# Editing a minibinder against a Cronobacter DUF7480 protein

The binder covers an exposed strand edge of the Cronobacter DUF7480 domain-containing protein, a largely nonpolar patch beside it, and a stretch near the C-terminus. Arginines dot the rim of this surface.

Target sequence: MKRLLVVMLTGLLTGCPSGADSISLEEPAAVMARGDTVCLLVANKPDEVIRSVEIYSEKGESLMESQLPEAKRRVARGQCLPDLGFSYRPGNRYSAYYYFQSLKGGPRRLFTAHFATAEAFPLKISATYERAQ

Starting binder, 85 residues: MVRLPLDDEGDTFVLPEYEKDGQVEVKELPAEAASDDDDPYLKVTFGSDIVFVFPVDPDDDLDEIKEWVLDIFEAYLEAAGYERV

In silico complex, binder last:
């Protein structure tokens, strides 16, 4: 909803001096599980590349951060987003942030997922989605 | 308890027909609304061993949710080498 996004932008200006002010909109990613494998999926545009990835624990601890040259991280639409060497483990909750940039100068996009993995193999997913506060 | 209005058959999405290696697949996607710690999501099973989870909000427009689910599935199938018939 465009009204919700406008409210979120206003709240960011008053409450949080972070880099999030430089992106246009936050969008959810789908979470896919097969056996003990978990990945995120988005329907990205052909001209978009991954600029950076951040993964946090439930407590907000940074588990992985990666900055990539804008021309180096192409991902085909509908393929699992790259984990860049990170492994999701059973019985944990994660917040993942994938920052996309258009090679044609369009708006930046942020895809997020907040989810938990099951405590045993095979991994099960329960996605916990929290809208930006 | 979150209730998402699905099609008249309840908890099933139907994908368009896709074809790979001369075999046409029409998939009924079992979908169920669920919550974990009061965070709602839509769980969609594909085939025998793949589960997709789509986080949702009770206030979301259902037509937009359905379009999102289909967009993700179509992208996934095309990346896996399927073609829409």
């Amino acid at each position: 909803m465009k009204r919700l996004l406008v409210v979120m932008l206003t709240g960011l200006l008053t409450g949080c001096p972070s880099g999030a002010d430089s992106i246009s909109l936050e969008e959810p990613a789908a979470v896919m599980a097969r056996g003990d494998t978990v990945c995120l999926l988005v329907a990205n545009k052909p001209d978009e590349v991954i600029r950076s990835v951040e993964i946090y624990s439930e407590k907000g601890e940074s588990l992985m951060e990666s900055q990539l040259p804008e021309a180096k991280r192409r991902v085909a639409r509908g393929q699992c987003l790259p984990d860049l060497g990170f492994s999701y483990r059973p019985g944990n909750r994660y917040s993942a942030y994938y920052y996309f940039q258009s090679l044609k100068g369009g708006p930046r996009r942020l895809f997020t997922a907040h989810f938990a993995t099951a405590e045993a193999f095979p991994l099960k997913i329960s996605a916990t989605y929290e809208r930006a506060q | 308890m979150v209730r998402l209005p699905l099609d008249d058959e309840g908890d099933t999405f139907v994908l368009p027909e896709y074809e790979k290696d001369g075999q046409v697949e029409v998939k009924e996607l079992p979908a169920e609304a669920a919550s974990d710690d009061d965070d709602p999501y839509l769980k969609v099973t594909f085939g025998s061993d793949i589960v997709f989870v789509f986080p949702v909000d009770p206030d979301d427009d259902l037509d937009e949710i359905k379009e999102w689910v289909l967009d993700i599935f179509e992208a996934y199938l095309e990346a896996a080498g399927y073609e829409r018939v």

All structures here are computed rather than measured, so every effect on binding should be read as a prediction.

The binder's sixth strand pairs with the target's edge, V51 and V53 forming backbone hydrogen bonds with target A33 and V31. Binder F52 and F54 on that strand, together with I72 and Y76 on the helix, cover the patch around target A30, M32 and L41. Each mutant is made from, and compared with, the best design so far, called the incumbent.

## D39M/Y76Q

D39M/Y76Q comes out far behind the starting design in the prediction. Binder D39 originally rests on target T128, and Y76 on target M32, but the mutant cannot be placed reliably. Glutamine may be a poor substitute for an aromatic ring against methionine, although D39M could also contribute.

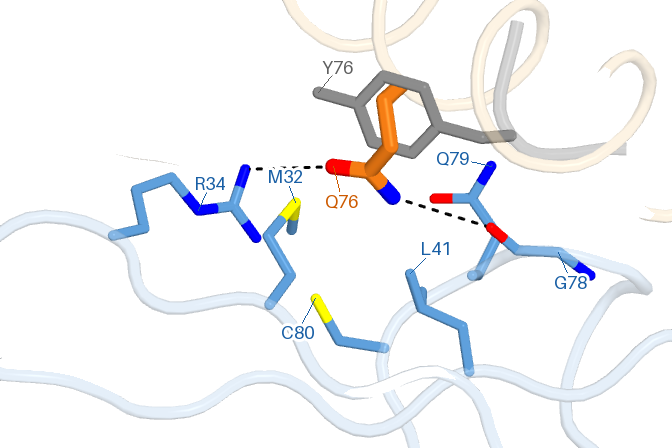
Y76Q near target M32, R34 and L41, with the old side chain gray, the new one orange and target residues blue. Dashes in these pictures mark polar contacts in a single prediction; the text follows the consensus of the predictions, so the two can differ.

## I72V/Y76L

With I72V/Y76L, the mutant falls far behind in the prediction. It docks differently: position 72 leaves target A30, L41, V42 and A43 for Y129, while position 76 leaves target M32 for A30 and Y129. Both replacements are hydrophobic but smaller, suggesting that the helix needs the right volume as well as nonpolar chemistry.

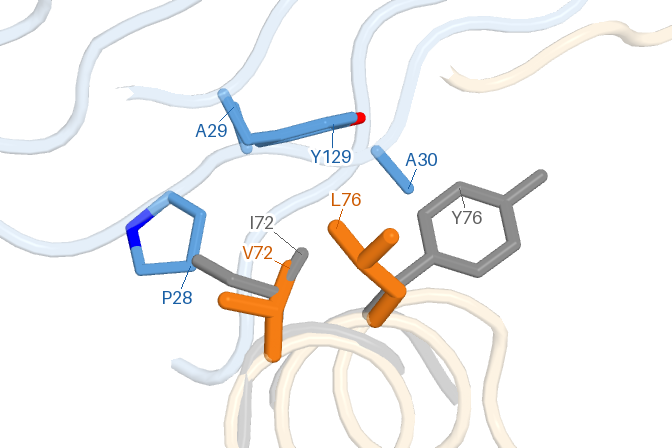
I72V and Y76L near target P28, A30 and Y129, with the old binder laid onto the new pose.

## I72R/A79V

The prediction puts I72R/A79V behind the incumbent. In a different pose, binder R72 lies against target P28 and Y129, and position 79 moves from target G78 to A30, L41 and A43. Valine thus occupies much of isoleucine's former site, plausibly because that patch accepts a branched hydrocarbon more readily than a charge.

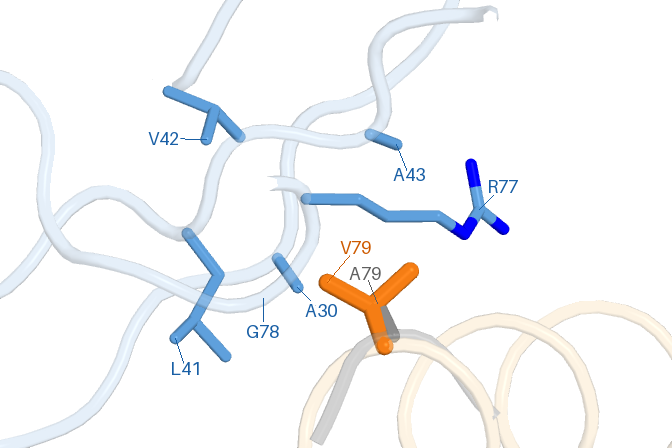
A79V near target A30, L41 and A43, with the old binder laid onto the new pose.

## D49E/F54A

D49E/F54A trails far behind in the prediction, and its placement is uncertain. In the incumbent, D49 only grazes target A33, R34 and G35, whereas F54 covers target A30. Removing that ring seems more costly than lengthening a peripheral acid, but the pair does not separate these effects.

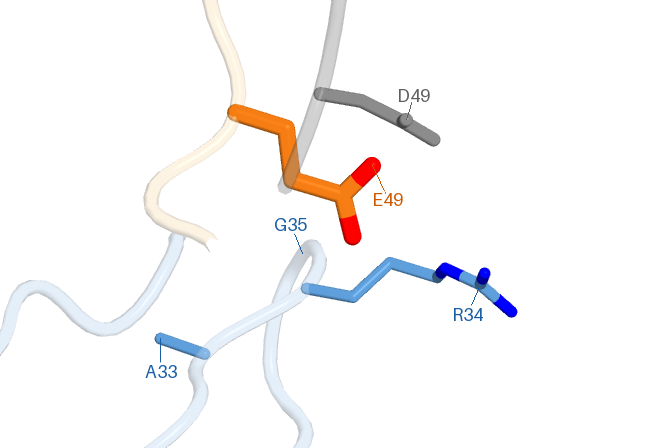
D49E near target A33, R34 and G35, with the mutant laid onto the earlier pose.

## D49P/A75L

The D49P/A75L mutant lands far behind in the prediction. The binder sits differently, with P49 against target A33 and K124, and position 75 moved from target R77 to P28. Proline may constrain the loop leading into the pairing strand, though its effect is not isolated.

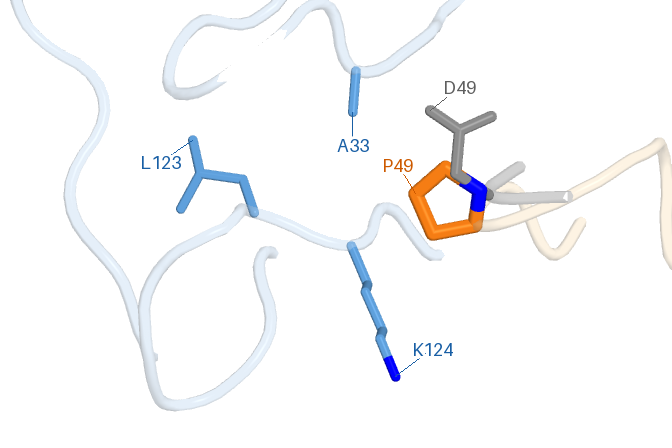
D49P near target A33, L123 and K124, with the old binder laid onto the new pose.

## F52W/A75E

Combining edits as F52W/A75E leaves the design far behind in the prediction. No dependable arrangement replaces the incumbent's, where F52 meets target M32 and L41, and A75 meets target R77. Tryptophan may be too bulky for its site, and any attraction between glutamate and the nearby arginine does not rescue the pair.

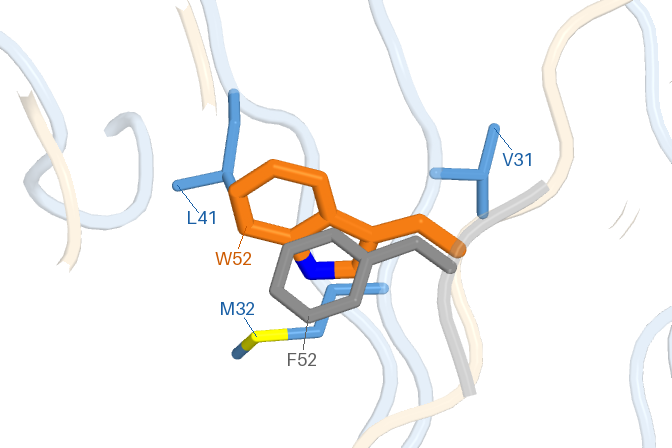
F52W near target V31, M32 and L41, with the mutant laid onto the earlier pose.

## D36M/F52Y

In the prediction, D36M/F52Y comes out far behind. The pose changes, and binder position 36 trades a hydrogen bond with target S126 for contact with R93 and F115. Binder Y52 leaves target M32 and L41 for I125 and makes the backbone bond to target V31 formerly made by binder V53. This suggests a slipped strand pairing, which either edit might provoke.

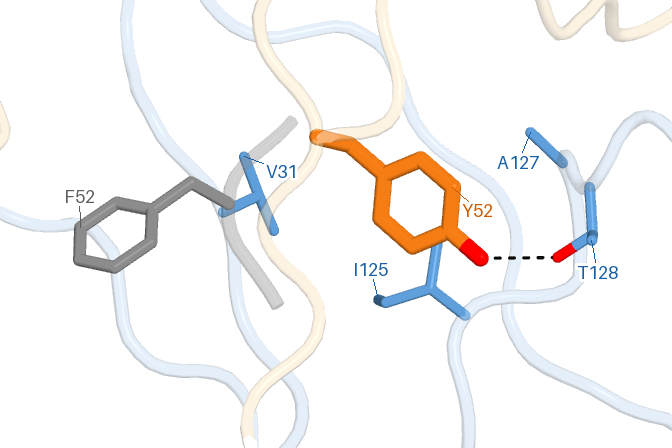
F52Y near target V31, I125 and A127, with the old binder laid onto the new pose.

## I50F/Y76R

I50F/Y76R ends up far behind in the prediction, without a trustworthy docked structure. Binder I50 and Y76 both originally touch target M32, and I50 also reaches target R34. A ring at 50 could crowd this area, while arginine at 76 would bring positive charge to a nonpolar patch bordered by arginines.

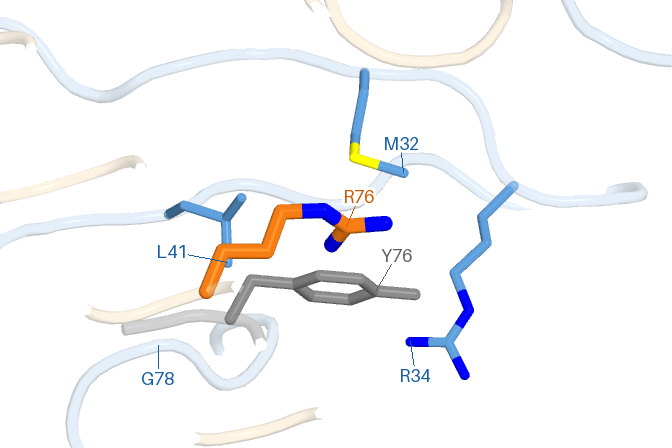
Y76R near target M32, R34, L41 and G78.

## F54Y/I72L

For F54Y/I72L, the prediction places the mutant behind the incumbent. Binder Y54 spreads over target P28, A29 and A30, while L72 keeps target L41 and A43 but exchanges A30 and V42 for R77. The shifted binder gains a backbone bond from D49 to target G35, yet loses the D60 salt bridge to target R131 and the W68 contact with target P28. Even conservative edits can apparently disturb distant contacts.

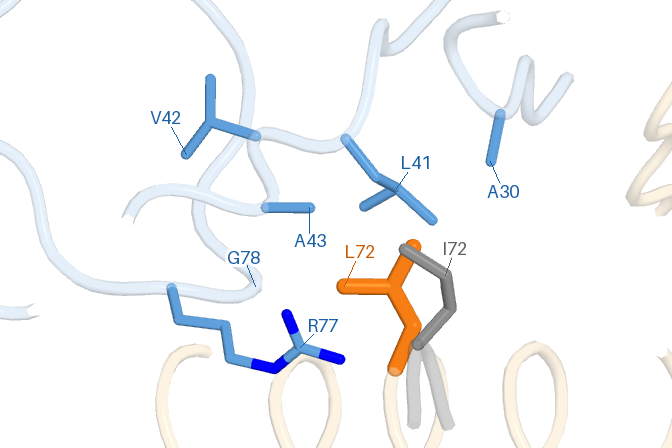
I72L near target A30, L41, V42, A43 and R77.

## D49L/F52L

D49L/F52L drops far behind in the prediction, so the starting design remains the incumbent. The mutant finds no convincing position on the target. Leucine at 52 may cover target M32 and L41 less fully than a flat ring, and leucine at 49 puts a hydrophobic group on a loop that had little target contact.

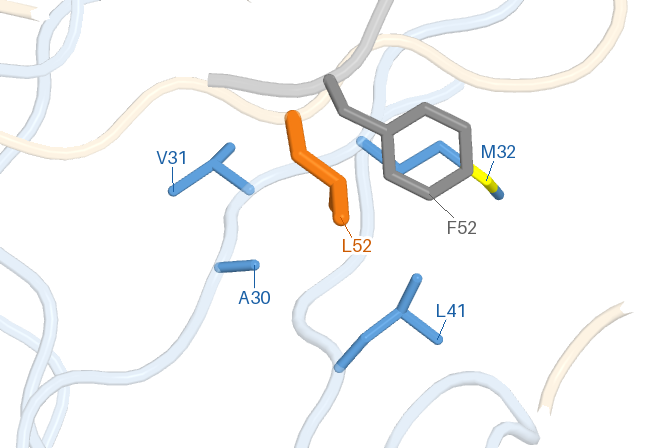
F52L near target M32 and L41, with the mutant laid onto the earlier pose.

## I50E/A75L

I50E/A75L comes out ahead in the prediction and becomes the incumbent. Binder E50 retains contact with target M32 and adds a salt bridge to R34, while binder L75 reaches target A43 as well as R77. The pose shifts: binder D36 gains a salt bridge with target R93, and binder V51 loses its backbone bond to target A33.

Charge pairing and fuller packing are both plausible benefits. Since A75L also appears in the unsuccessful D49P/A75L, leucine here does not guarantee a gain.

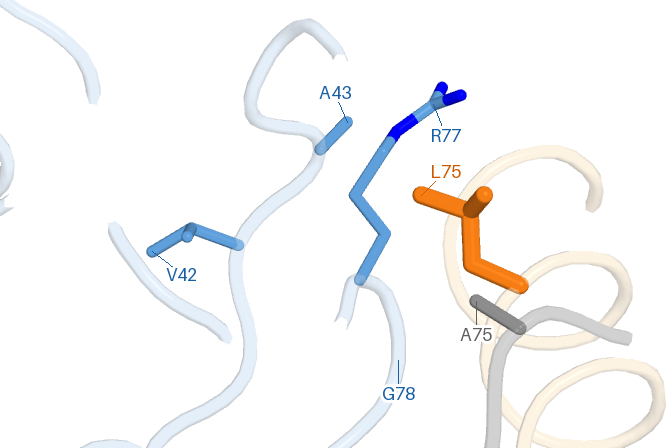
A75L near target V42, A43, R77 and G78.

## V51T/D57Q

Against the new incumbent, V51T/D57Q falls behind in the prediction. Binder T51, like valine, only brushes the target strand. Binder Q57 removes a like-charge approach to target E130 but gives up a backbone hydrogen bond to it, and binder P55 loses contact with target Y129 and E130. These losses may outweigh the relief from repulsion.

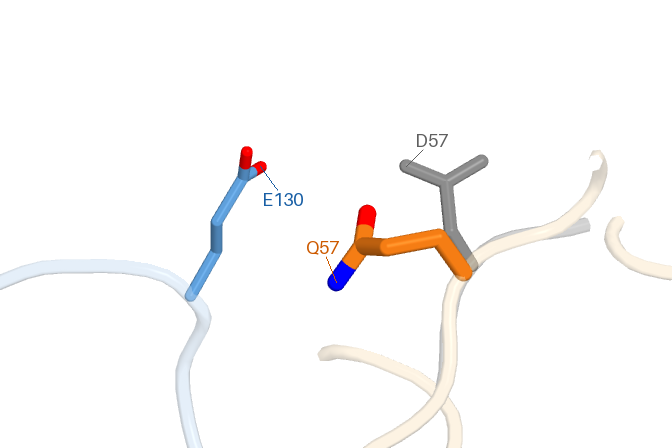
D57Q beside target E130.

## D37R/V51T

The prediction sets D37R/V51T far behind, with no well-defined complex. In the incumbent, D37 has no lasting target contact and V51 has little, so the contacts do not explain the result. V51T is shared with the preceding mutant, which casts suspicion on it without isolating it.

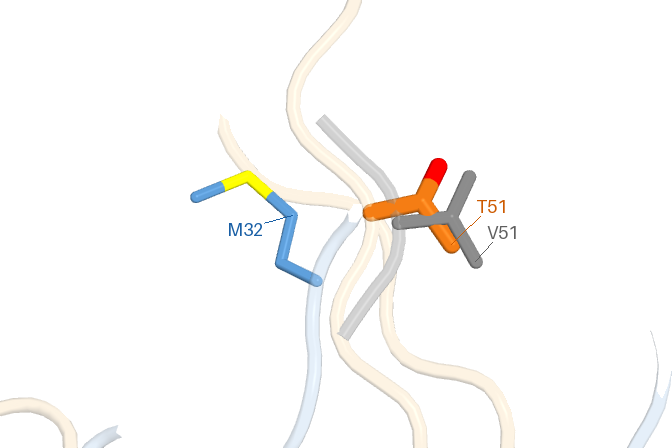
V51T near target M32, with the mutant laid onto the earlier pose.

## Y41H/V53I

Y41H/V53I comes out far behind in the prediction, its docking unresolved. Incumbent Y41 hydrogen-bonds to the backbone of target S126 and lies on A127 and T128; the shorter histidine may not reach. Binder V53 pairs with target V31 and fits against I125 and T128, where an extra carbon might cause crowding.

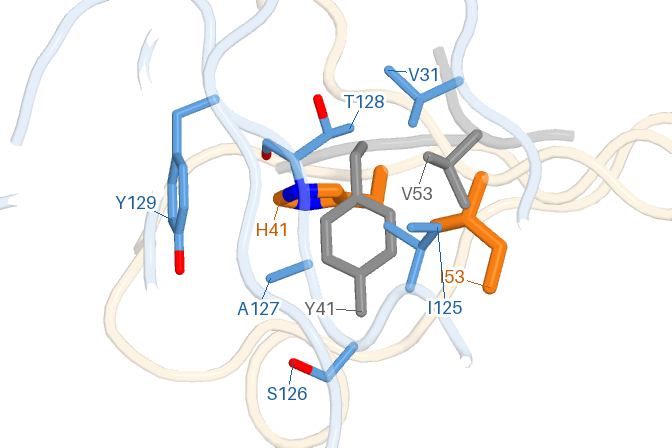
Y41H and V53I near target V31, I125, S126 and T128, with the mutant laid onto the earlier pose.

## V51F/W68D

With V51F/W68D, the design is far behind in the prediction. Binder F51 gains contact with target M32, but D68 loses tryptophan's hold on target P28. The pose shifts, and binder D36 parts from target R93, A127 and Y129. Aromatic faces stack well on proline, so losing tryptophan plausibly accounts for some of the decline.

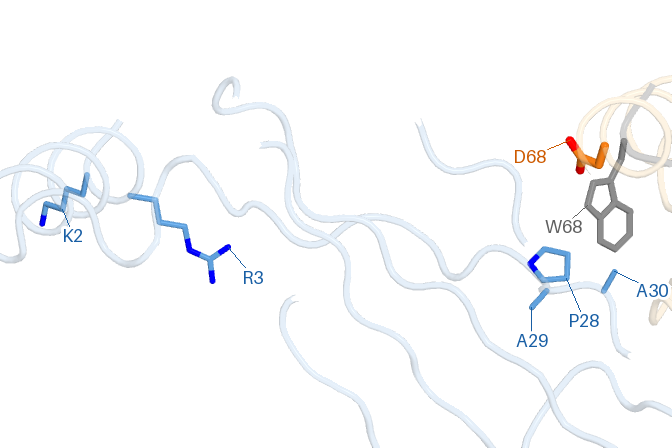
W68D near target P28, A29 and A30.

## D60E/I72A

D60E/I72A lags far behind in the prediction and yields no reliable pose. D60E preserves a negative charge that, in the incumbent, lies near target E130. I72A removes most of the side chain covering target L41, V42 and A43, making it the likelier cause, consistent with the other mutants at 72.

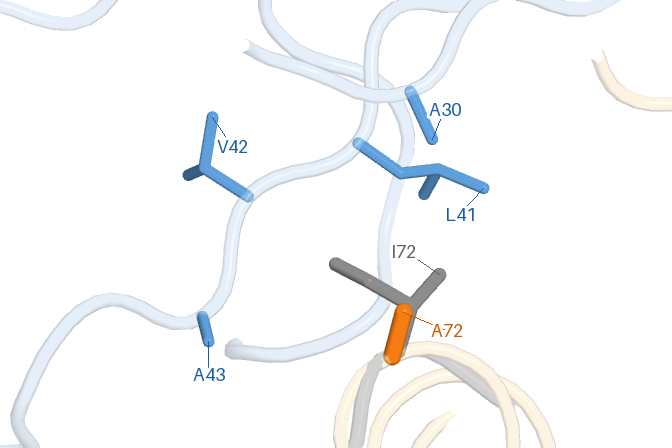
I72A near target L41, V42 and A43, with the mutant laid onto the earlier pose.

## E50S/D71A

The E50S/D71A mutant comes out far behind in the prediction. It docks differently, with binder S50 bonding to the backbone of target A33 in place of glutamate's contacts with target M32 and R34. Binder position 71 has no persistent target partner before or after, so the lost glutamate is the more direct explanation, though an effect on the helix remains possible.

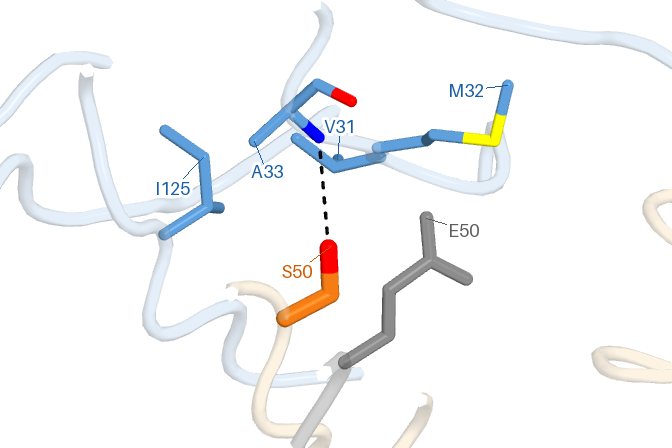
E50S near target V31, M32 and A33, with the old binder laid onto the new pose.

## D37R/F73L

D37R/F73L moves ahead in the prediction, and both edits are kept. Where D37 had no regular partner, binder R37 forms a salt bridge with target E58 and lies against target R93 despite their like charges. Binder D36 trades target A127 and Y129 for S126 and T128.

Neither residue at binder position 73 steadily touches the target, though the edit could alter internal packing. The new bridge may help, but D37R also appears in the unsuccessful D37R/V51T, so its benefit is not established alone.

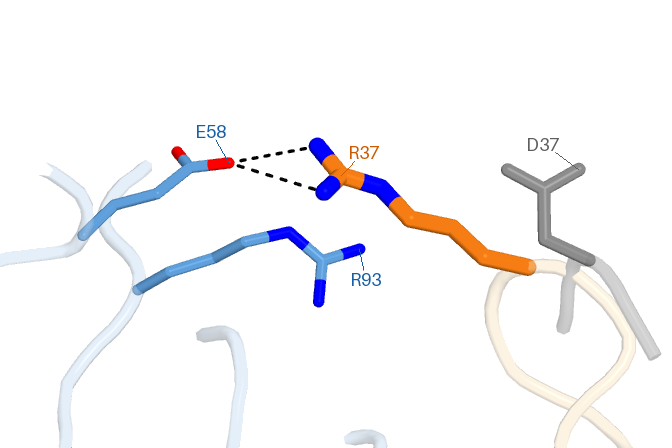
D37R near target E58 and R93.

## The design with D37R/I50E/F73L/A75L

The best design overall carries D37R/I50E/F73L/A75L. It comes out far ahead of the start in the prediction, with a confidently modelled interface.

Final sequence: MVRLPLDDEGDTFVLPEYEKDGQVEVKELPAEAASDRDDPYLKVTFGSDEVFVFPVDPDDDLDEIKEWVLDILELYLEAAGYERV

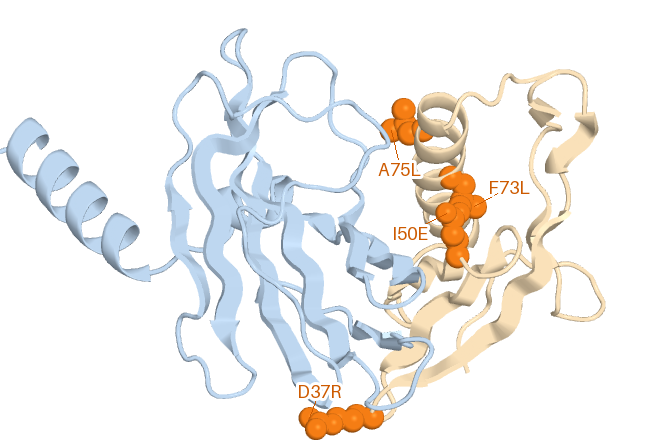
The final complex, with the target pale blue, the binder pale orange and the side chains changed by D37R/I50E/F73L/A75L as orange spheres.

## What this target wants from a binder

The predictions favor a strand paired with target V31 and A33, with valines at binder positions 51 and 53. Beside it they favor a closely fitted hydrophobic face: binder F52 and Y76 over target M32 and L41, F54 over target A30, W68 over target P28, and the branched I72 against target A30, L41, V42 and A43. Leucine at binder position 75 can extend this face across target A43 and R77.

At the rim, the favored design matches charges. Binder E50 faces target R34, D36 faces target R93, D57 and D60 face target R131, and R37 faces target E58.

The predictions disfavor mutants that shrink, enlarge or add polarity to the central hydrophobic residues, replace the strand valines, or remove the acids at binder positions 36 and 50. Because every mutant carries paired edits, these single-position preferences remain inferences. Together they favor preserving the fit of the center while adding complementary contacts around its edge.